# Antibody Fv variants against MJ0789

The starting design was an antibody Fv whose CDR-H3 lay along the C-terminal strand of MJ0789, an uncharacterized protein from Methanocaldococcus jannaschii, while its light chain met the neighboring loops. All structures and binding outcomes were predictions from modeled complexes, not measurements.

Target: MKVKIDYDYENDNLLVYKEGAKSKKTLDLDDILIDFDENGDVVGIEILNASKLFNVDKYDLLKNLIKFEAVGKITKDLITLNIKLYLLRRKKEIIKESVVKGLNTIGLKEGEVVIG

Starting design: VH: EVQLVQSGAEVKKPGSSVKVSCKASGGTFRNYAYSWVRQAPGQGLEWMGGISPVFGTINYAQKFQGRVTITADESTSTAYMELSSLRSEDTAVYYCARSLLALMSDSKDYGSWGQGTLVTVSS VL: NFMLTQPHSVSESPGKTVTISCTRSSGSISHSYVYWYQQRPGSAPTTVIYRDSNRQSGVPDRFSGSIDSSSNSASLTISGLKTEDEADYYCQSTKERYTYWVFGGGTKLTVL

Binder residues are marked HC (heavy chain) or LC (light chain), and unmarked residues belong to the target. Numbering is sequential along each chain.

In CDR-H3, HC Leu101 and HC Leu103 formed backbone hydrogen bonds with Val114, and HC Met104 lay in a largely hydrophobic patch including Val3, Val16, Val42 and Val43. HC Phe55 in CDR-H2 rested on Val71, Glu112 and Val113. Salt bridges joined LC Arg51 to Asp41, LC Asp52 to Lys109 and LC Arg97 to Glu112. Each variant was built on and compared with the best design so far, called the reference.

(1) LC p.His31Asn/p.Arg97Gly was expected to come out ahead of the starting design if tested, and became the reference. LC Asn31 in CDR-L1 lost a backbone hydrogen bond to Glu110. LC Gly97 in CDR-L3 gave up the Glu112 salt bridge but also removed a positive charge near Lys73. Relief of that repulsion may have helped, although neither change was isolated.

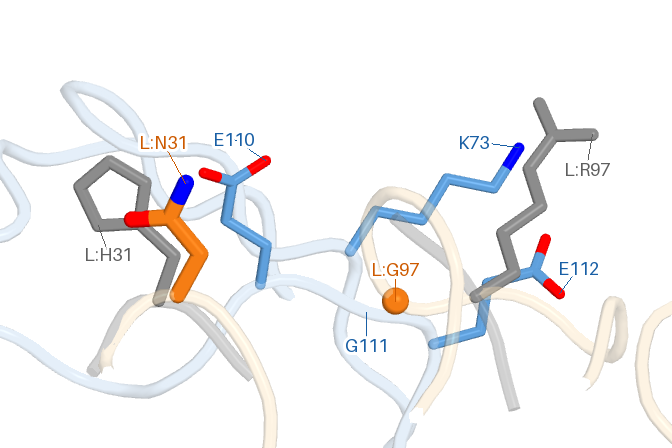
LC p.His31Asn/p.Arg97Gly near Lys73, Glu110 and Glu112, with old side chains gray, new ones orange and target residues blue. The close-ups each come from a single predicted structure, whose polar contacts are dashed; the text follows the consensus of the predictions, so the two can differ.

(2) In the modeled complex, HC p.Ser99Gln/LC p.Glu96Gly bound about as favorably as the reference and was not kept. HC position 99 made no lasting target contact with either side chain. The LC Gly96 backbone gained hydrogen bonds to Lys73 and Glu110, perhaps offset by the loss of the bond between HC Leu101 and Val114.

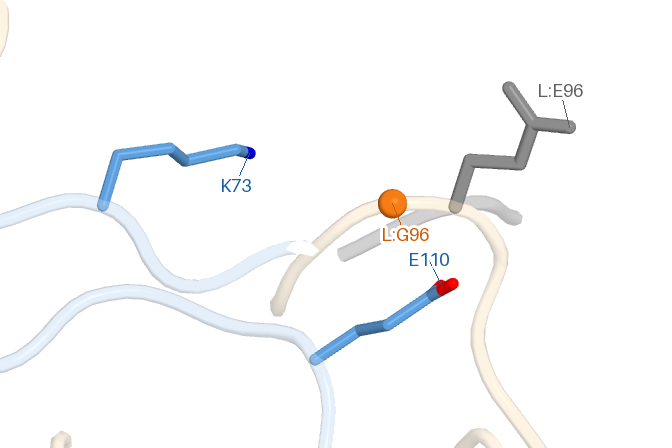
LC p.Glu96Gly beside Lys73 and Glu110.

(3) Under LC p.Asp52Gln/p.Gly97Arg, predicted affinity fell sharply, and the reference stood. The binder could not be placed reliably. Because the starting design had accommodated LC Arg97, the likelier cause was removal of the LC Asp52 charge that paired with Lys109.

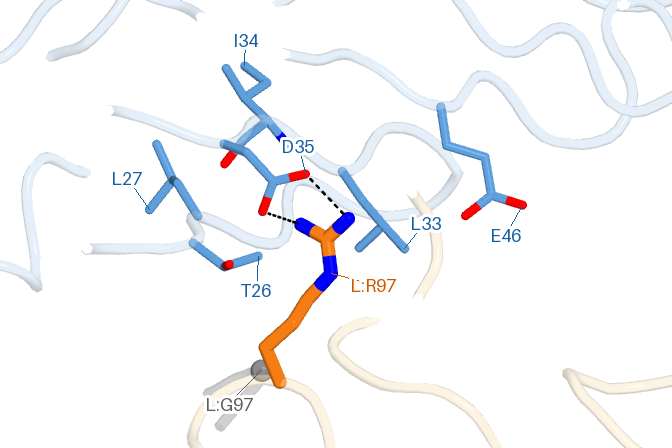
LC p.Gly97Arg near Thr26, Asp35 and Glu46, with the old binder laid onto the new pose.

(4) HC p.Phe55Lys/LC p.Asn31Gln was flagged for a large predicted affinity loss and set aside. No dependable binding mode emerged. Lysine replaced a ring that had covered Val71 and Val113, where burying a charge would plausibly be costly, whereas LC Asn31 had only grazed the target.

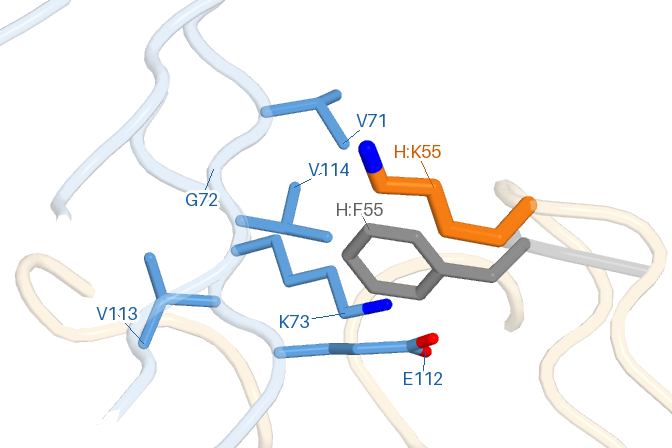
HC p.Phe55Lys with Val71, Lys73, Glu112 and Val113.

(5) The binder with HC p.Arg30His/p.Phe55Val was a weaker predicted hit than the reference and was dropped. HC His30 in CDR-H1 lost the salt bridge that arginine had made with Glu69. HC Val55 still met Glu112 but no longer reached Val71 or Val113. Both the missing charge and the smaller hydrophobic surface may have counted.

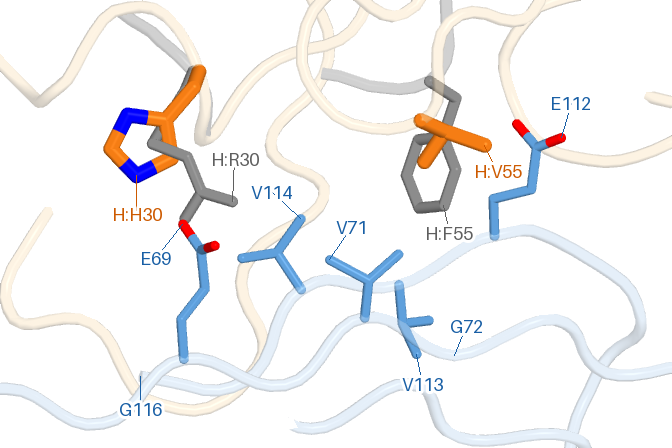
HC p.Arg30His/p.Phe55Val facing Glu69, Val71, Glu112 and Val113.

(6) If tested, HC p.Arg30Lys/p.Asn31Tyr was expected to finish level with the reference, which stayed. HC Lys30 preserved the Glu69 salt bridge but sat near the like charge of Lys67. HC Tyr31 added a hydrogen bond to Glu69 and packing against Val114, while hydrogen bonds to Asp41 and Ile115 lapsed elsewhere. Gains and losses appeared to cancel.

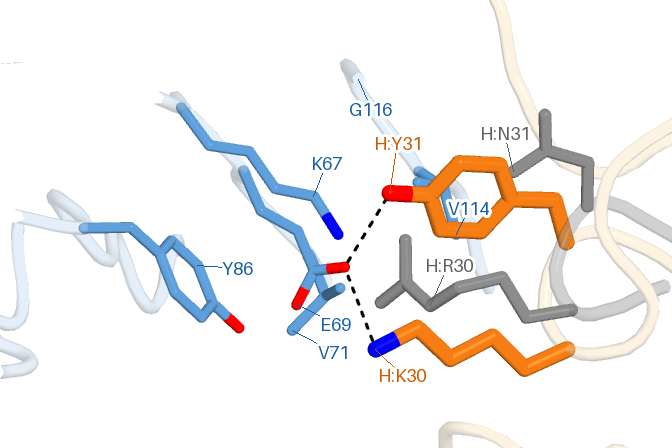
HC p.Arg30Lys/p.Asn31Tyr near Lys67, Glu69 and Val114.

(7) As modeled, HC p.Phe55Tyr/p.Met104Thr bound far less favorably than the reference and was discarded. Its position on the target was uncertain. Short, polar threonine probably could not fill the patch that methionine had occupied, although the added hydroxyl of HC Tyr55 may also have contributed.

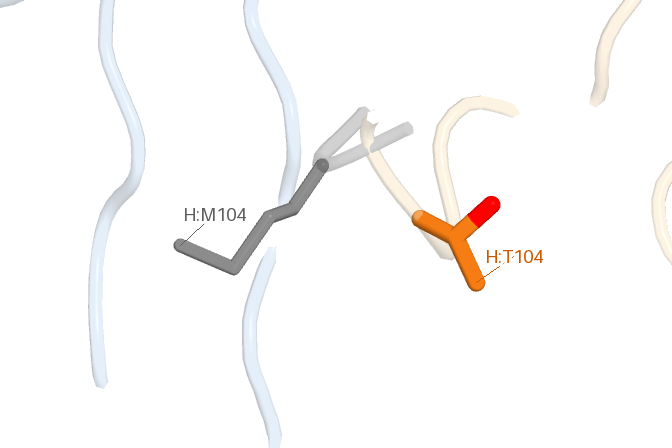
HC p.Met104Thr, with the old binder laid onto the new pose and no target residue near enough to draw.

(8) With HC p.Met104Val/LC p.Tyr98Ile, computed affinity dropped steeply, leaving the reference in place. Again no reliable complex formed. LC Tyr98 had only brushed Glu112, so suspicion fell on HC Val104: valine is hydrophobic, but short and branched, and the patch appeared to require reach.

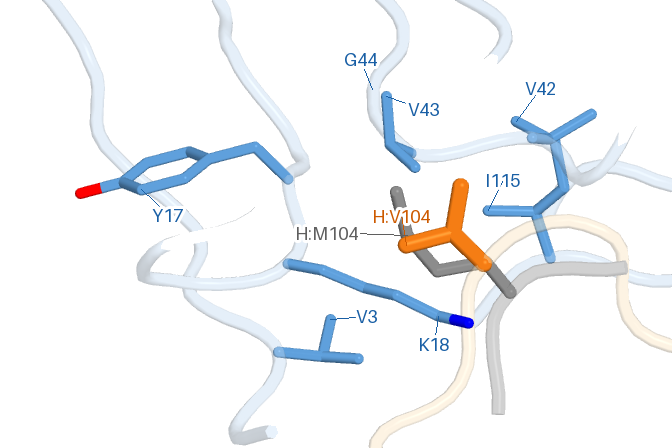
HC p.Met104Val with Val3, Lys18, Val42 and Val43.

(9) HC p.Phe55His/LC p.Tyr98Arg was flagged as neutral for predicted affinity and was not adopted. HC His55 maintained the packing of phenylalanine and added hydrogen bonds to the backbone of Gly72 and Val113, suggesting that a polar ring could serve there. LC Arg98 made no persistent contact.

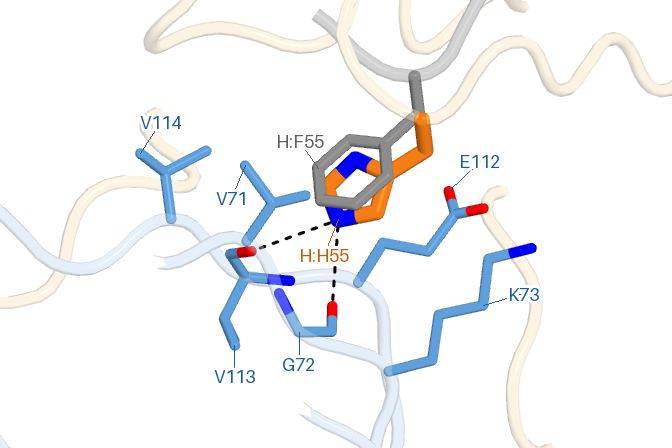
HC p.Phe55His against Val71, Gly72 and Val113.

(10) The binder with HC p.Met104Phe/LC p.Tyr33Gly was a comparable predicted hit, so the reference remained. HC Phe104 covered most of the same patch and reached Gly116, consistent with a need for a long nonpolar side chain. LC Gly33 gave up the packing of tyrosine against Lys109, which could have masked a benefit.

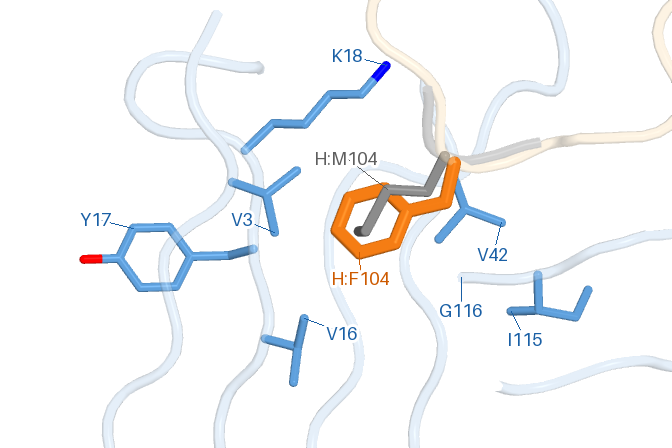
HC p.Met104Phe among Val3, Val16, Val42 and Ile115.

(11) HC p.Leu103Tyr/LC p.Gly97Thr was expected to outperform the reference in a test, and both changes were carried forward. HC Tyr103 added packing against Asp41 and kept the backbone bond to Val114, though not the one to Val42. LC Thr97 hydrogen-bonded to Glu112 without returning a positive charge to the vicinity of Lys73. Either could have supplied the gain.

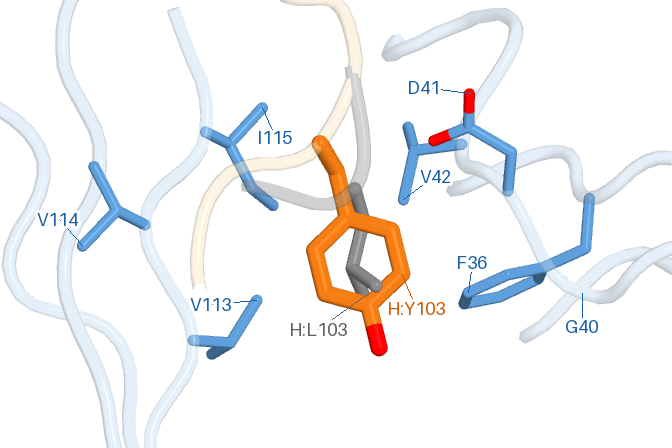
HC p.Leu103Tyr beside Asp41, Val42, Val113 and Val114.

(12) In the modeled complex, HC p.Tyr103Leu/LC p.Ser30Gly bound more favorably than the reference and replaced it. The restored HC Leu103 again bonded to the backbones of both Val42 and Val114. LC Gly30 kept the hydrogen bond to Lys109, which needed no side chain. This suggested that tyrosine had not been essential to the preceding gain.

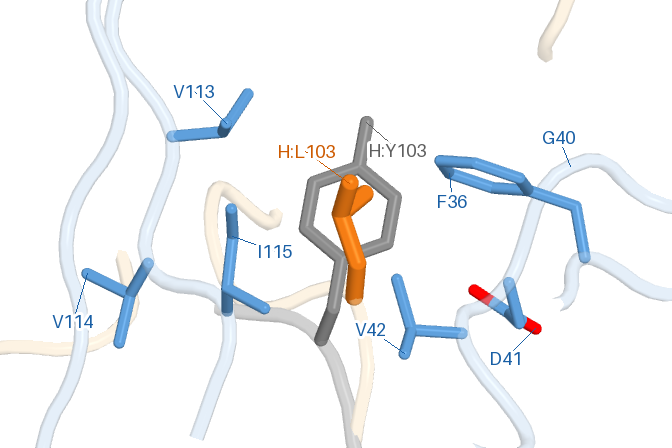
HC p.Tyr103Leu with Asp41, Val42, Val113 and Val114.

(13) Under LC p.Ser32Tyr/p.Thr97Ser, predicted affinity went down, and neither change was kept. LC Tyr32 lay against Glu110, while LC Ser97, like threonine in the reference, made only glancing contact. LC Arg51 lost its hydrogen bond to Asn39, but other interactions were gained, so the contacts did not clearly explain the decline.

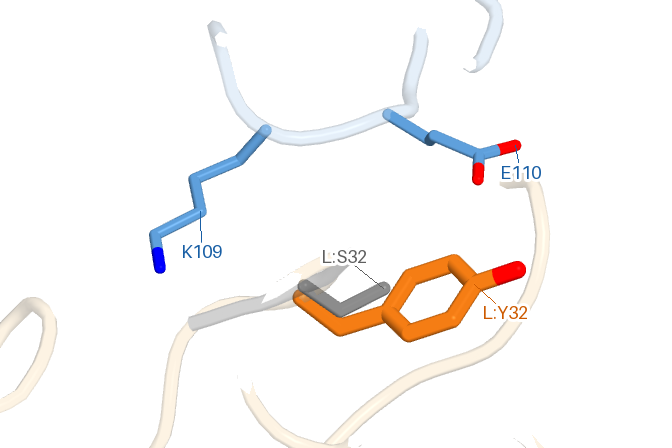
LC p.Ser32Tyr next to Lys109 and Glu110.

(14) HC p.Tyr110Phe/LC p.Asn31Phe was flagged as making little difference to predicted affinity, and the reference held. Lacking the hydroxyl, HC Phe110 lost a hydrogen bond to Asp41. LC Phe31 retained the backbone bond to Glu110 and added packing against it and Lys76, possibly in compensation.

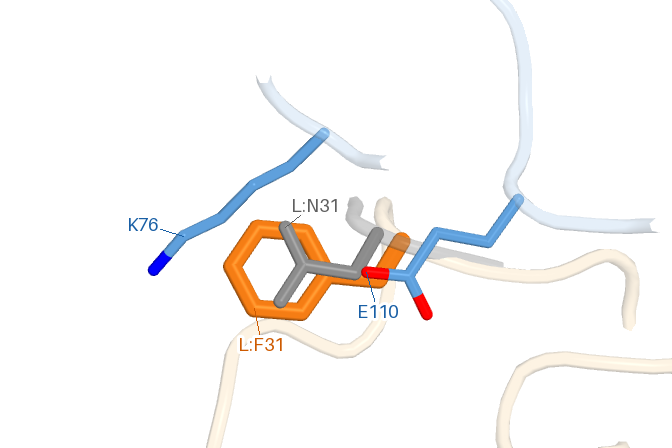
LC p.Asn31Phe beside Lys76 and Glu110.

(15) The binder with HC p.Met104Trp/LC p.Arg51Tyr was predicted to be a weaker hit and was not retained. HC Trp104 made broad contact with the hydrophobic patch, but LC Tyr51 lost both the Asp41 salt bridge and the bond to the Asn39 backbone. Those losses offered a plausible cause, without excluding a cost from the bulk of tryptophan.

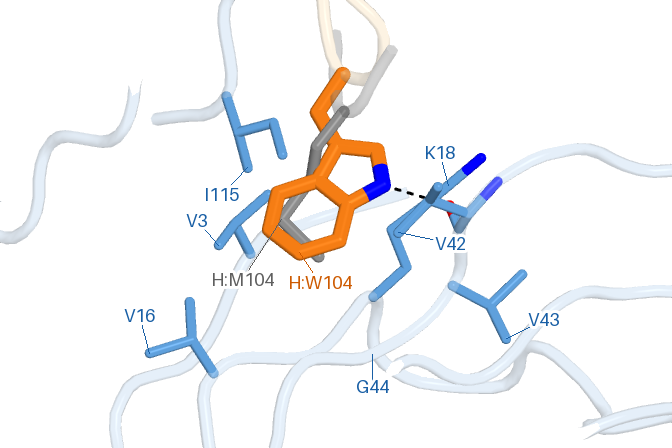
HC p.Met104Trp among Val3, Val16, Lys18 and Val42.

(16) If tested, HC p.Leu101Asp/LC p.Gly30Ser was expected to fall far behind the reference, which was unchanged. The model gave no trustworthy placement. Earlier references had tolerated LC Ser30, which pointed to HC Asp101, whose carboxylate would sit poorly beside nonpolar Val114 and acidic Glu112.

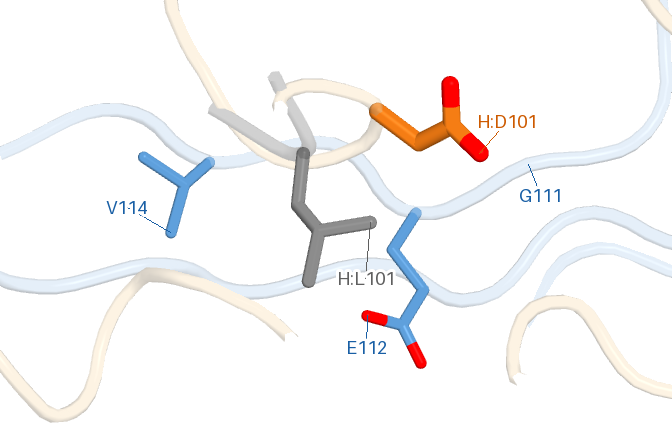
HC p.Leu101Asp near Gly111, Glu112 and Val114.

(17) As modeled, HC p.Ser105Asp/LC p.Asn54Ser bound about as well as the reference and was not carried forward. HC Asp105 lost the backbone hydrogen bond to Lys18 and formed no salt bridge in its place. LC Ser54 exchanged packing against Asn39 for a hydrogen bond. Both positions appeared tolerant of these small polar residues.

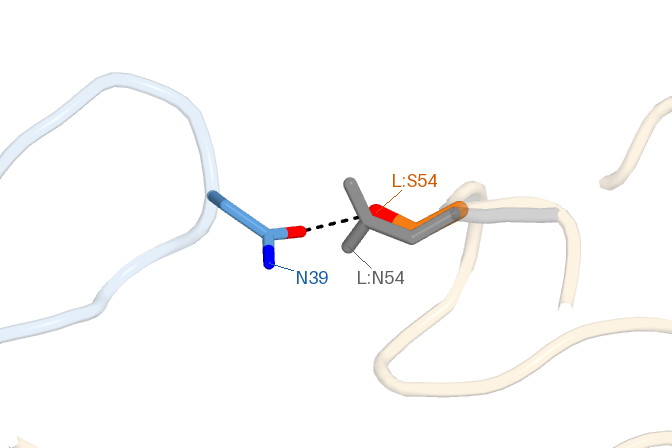
LC p.Asn54Ser beside Asn39.

(18) Under HC p.Met104Trp/LC p.Asn31Lys, predicted affinity fell greatly, and the reference was kept. HC Trp104 still occupied the patch and LC Lys31 still bonded to the Glu110 backbone, but hydrogen bonds to Lys18, Asn39 and Asp41 disappeared elsewhere. Tryptophan may have displaced its surroundings, although the contacts did not fully account for so large a loss.

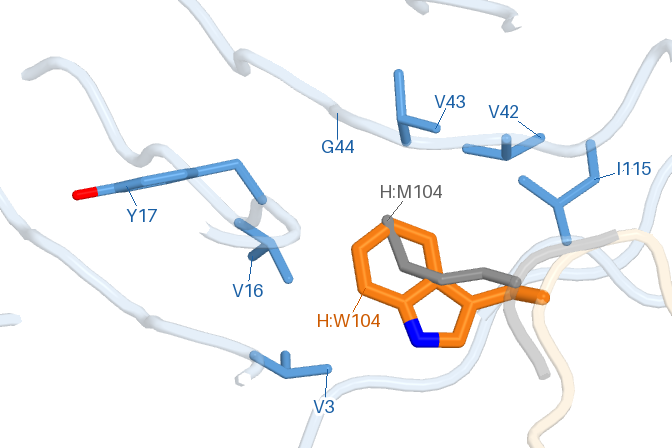
HC p.Met104Trp with Val3, Val16, Tyr17 and Val43.

Variant 12 was the best design overall, with a confidently modeled interface and far better predicted binding than the start. Its net changes were LC p.Ser30Gly/p.His31Asn/p.Arg97Thr.

Final design: VH: EVQLVQSGAEVKKPGSSVKVSCKASGGTFRNYAYSWVRQAPGQGLEWMGGISPVFGTINYAQKFQGRVTITADESTSTAYMELSSLRSEDTAVYYCARSLLALMSDSKDYGSWGQGTLVTVSS VL: NFMLTQPHSVSESPGKTVTISCTRSSGSIGNSYVYWYQQRPGSAPTTVIYRDSNRQSGVPDRFSGSIDSSSNSASLTISGLKTEDEADYYCQSTKETYTYWVFGGGTKLTVL

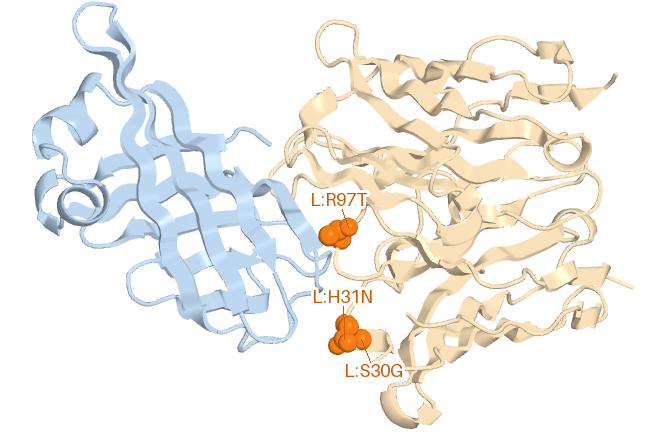
The final complex, with the target pale blue, the binder pale orange and side chains that differ from the start as orange spheres.

The predictions favored a binder that paired its CDR-H3 backbone with Val42 and Val114 through HC Leu101 and HC Leu103, and filled the patch around Val3, Val16 and Val43 with methionine, or possibly phenylalanine, at HC position 104. They also favored a ring, phenylalanine or histidine, at HC position 55, and the complementary charges of LC Arg51 and LC Asp52 opposite Asp41 and Lys109. At LC positions 30, 31 and 97, the best combination was small and neutral: glycine, asparagine and threonine.

Because changes always came in pairs, these preferences remained inferences. On that basis, the choices to avoid were threonine, valine or tryptophan at HC position 104, lysine or valine at HC position 55, aspartate at HC position 101, arginine at LC position 97, and removal of either CDR-L2 salt bridge.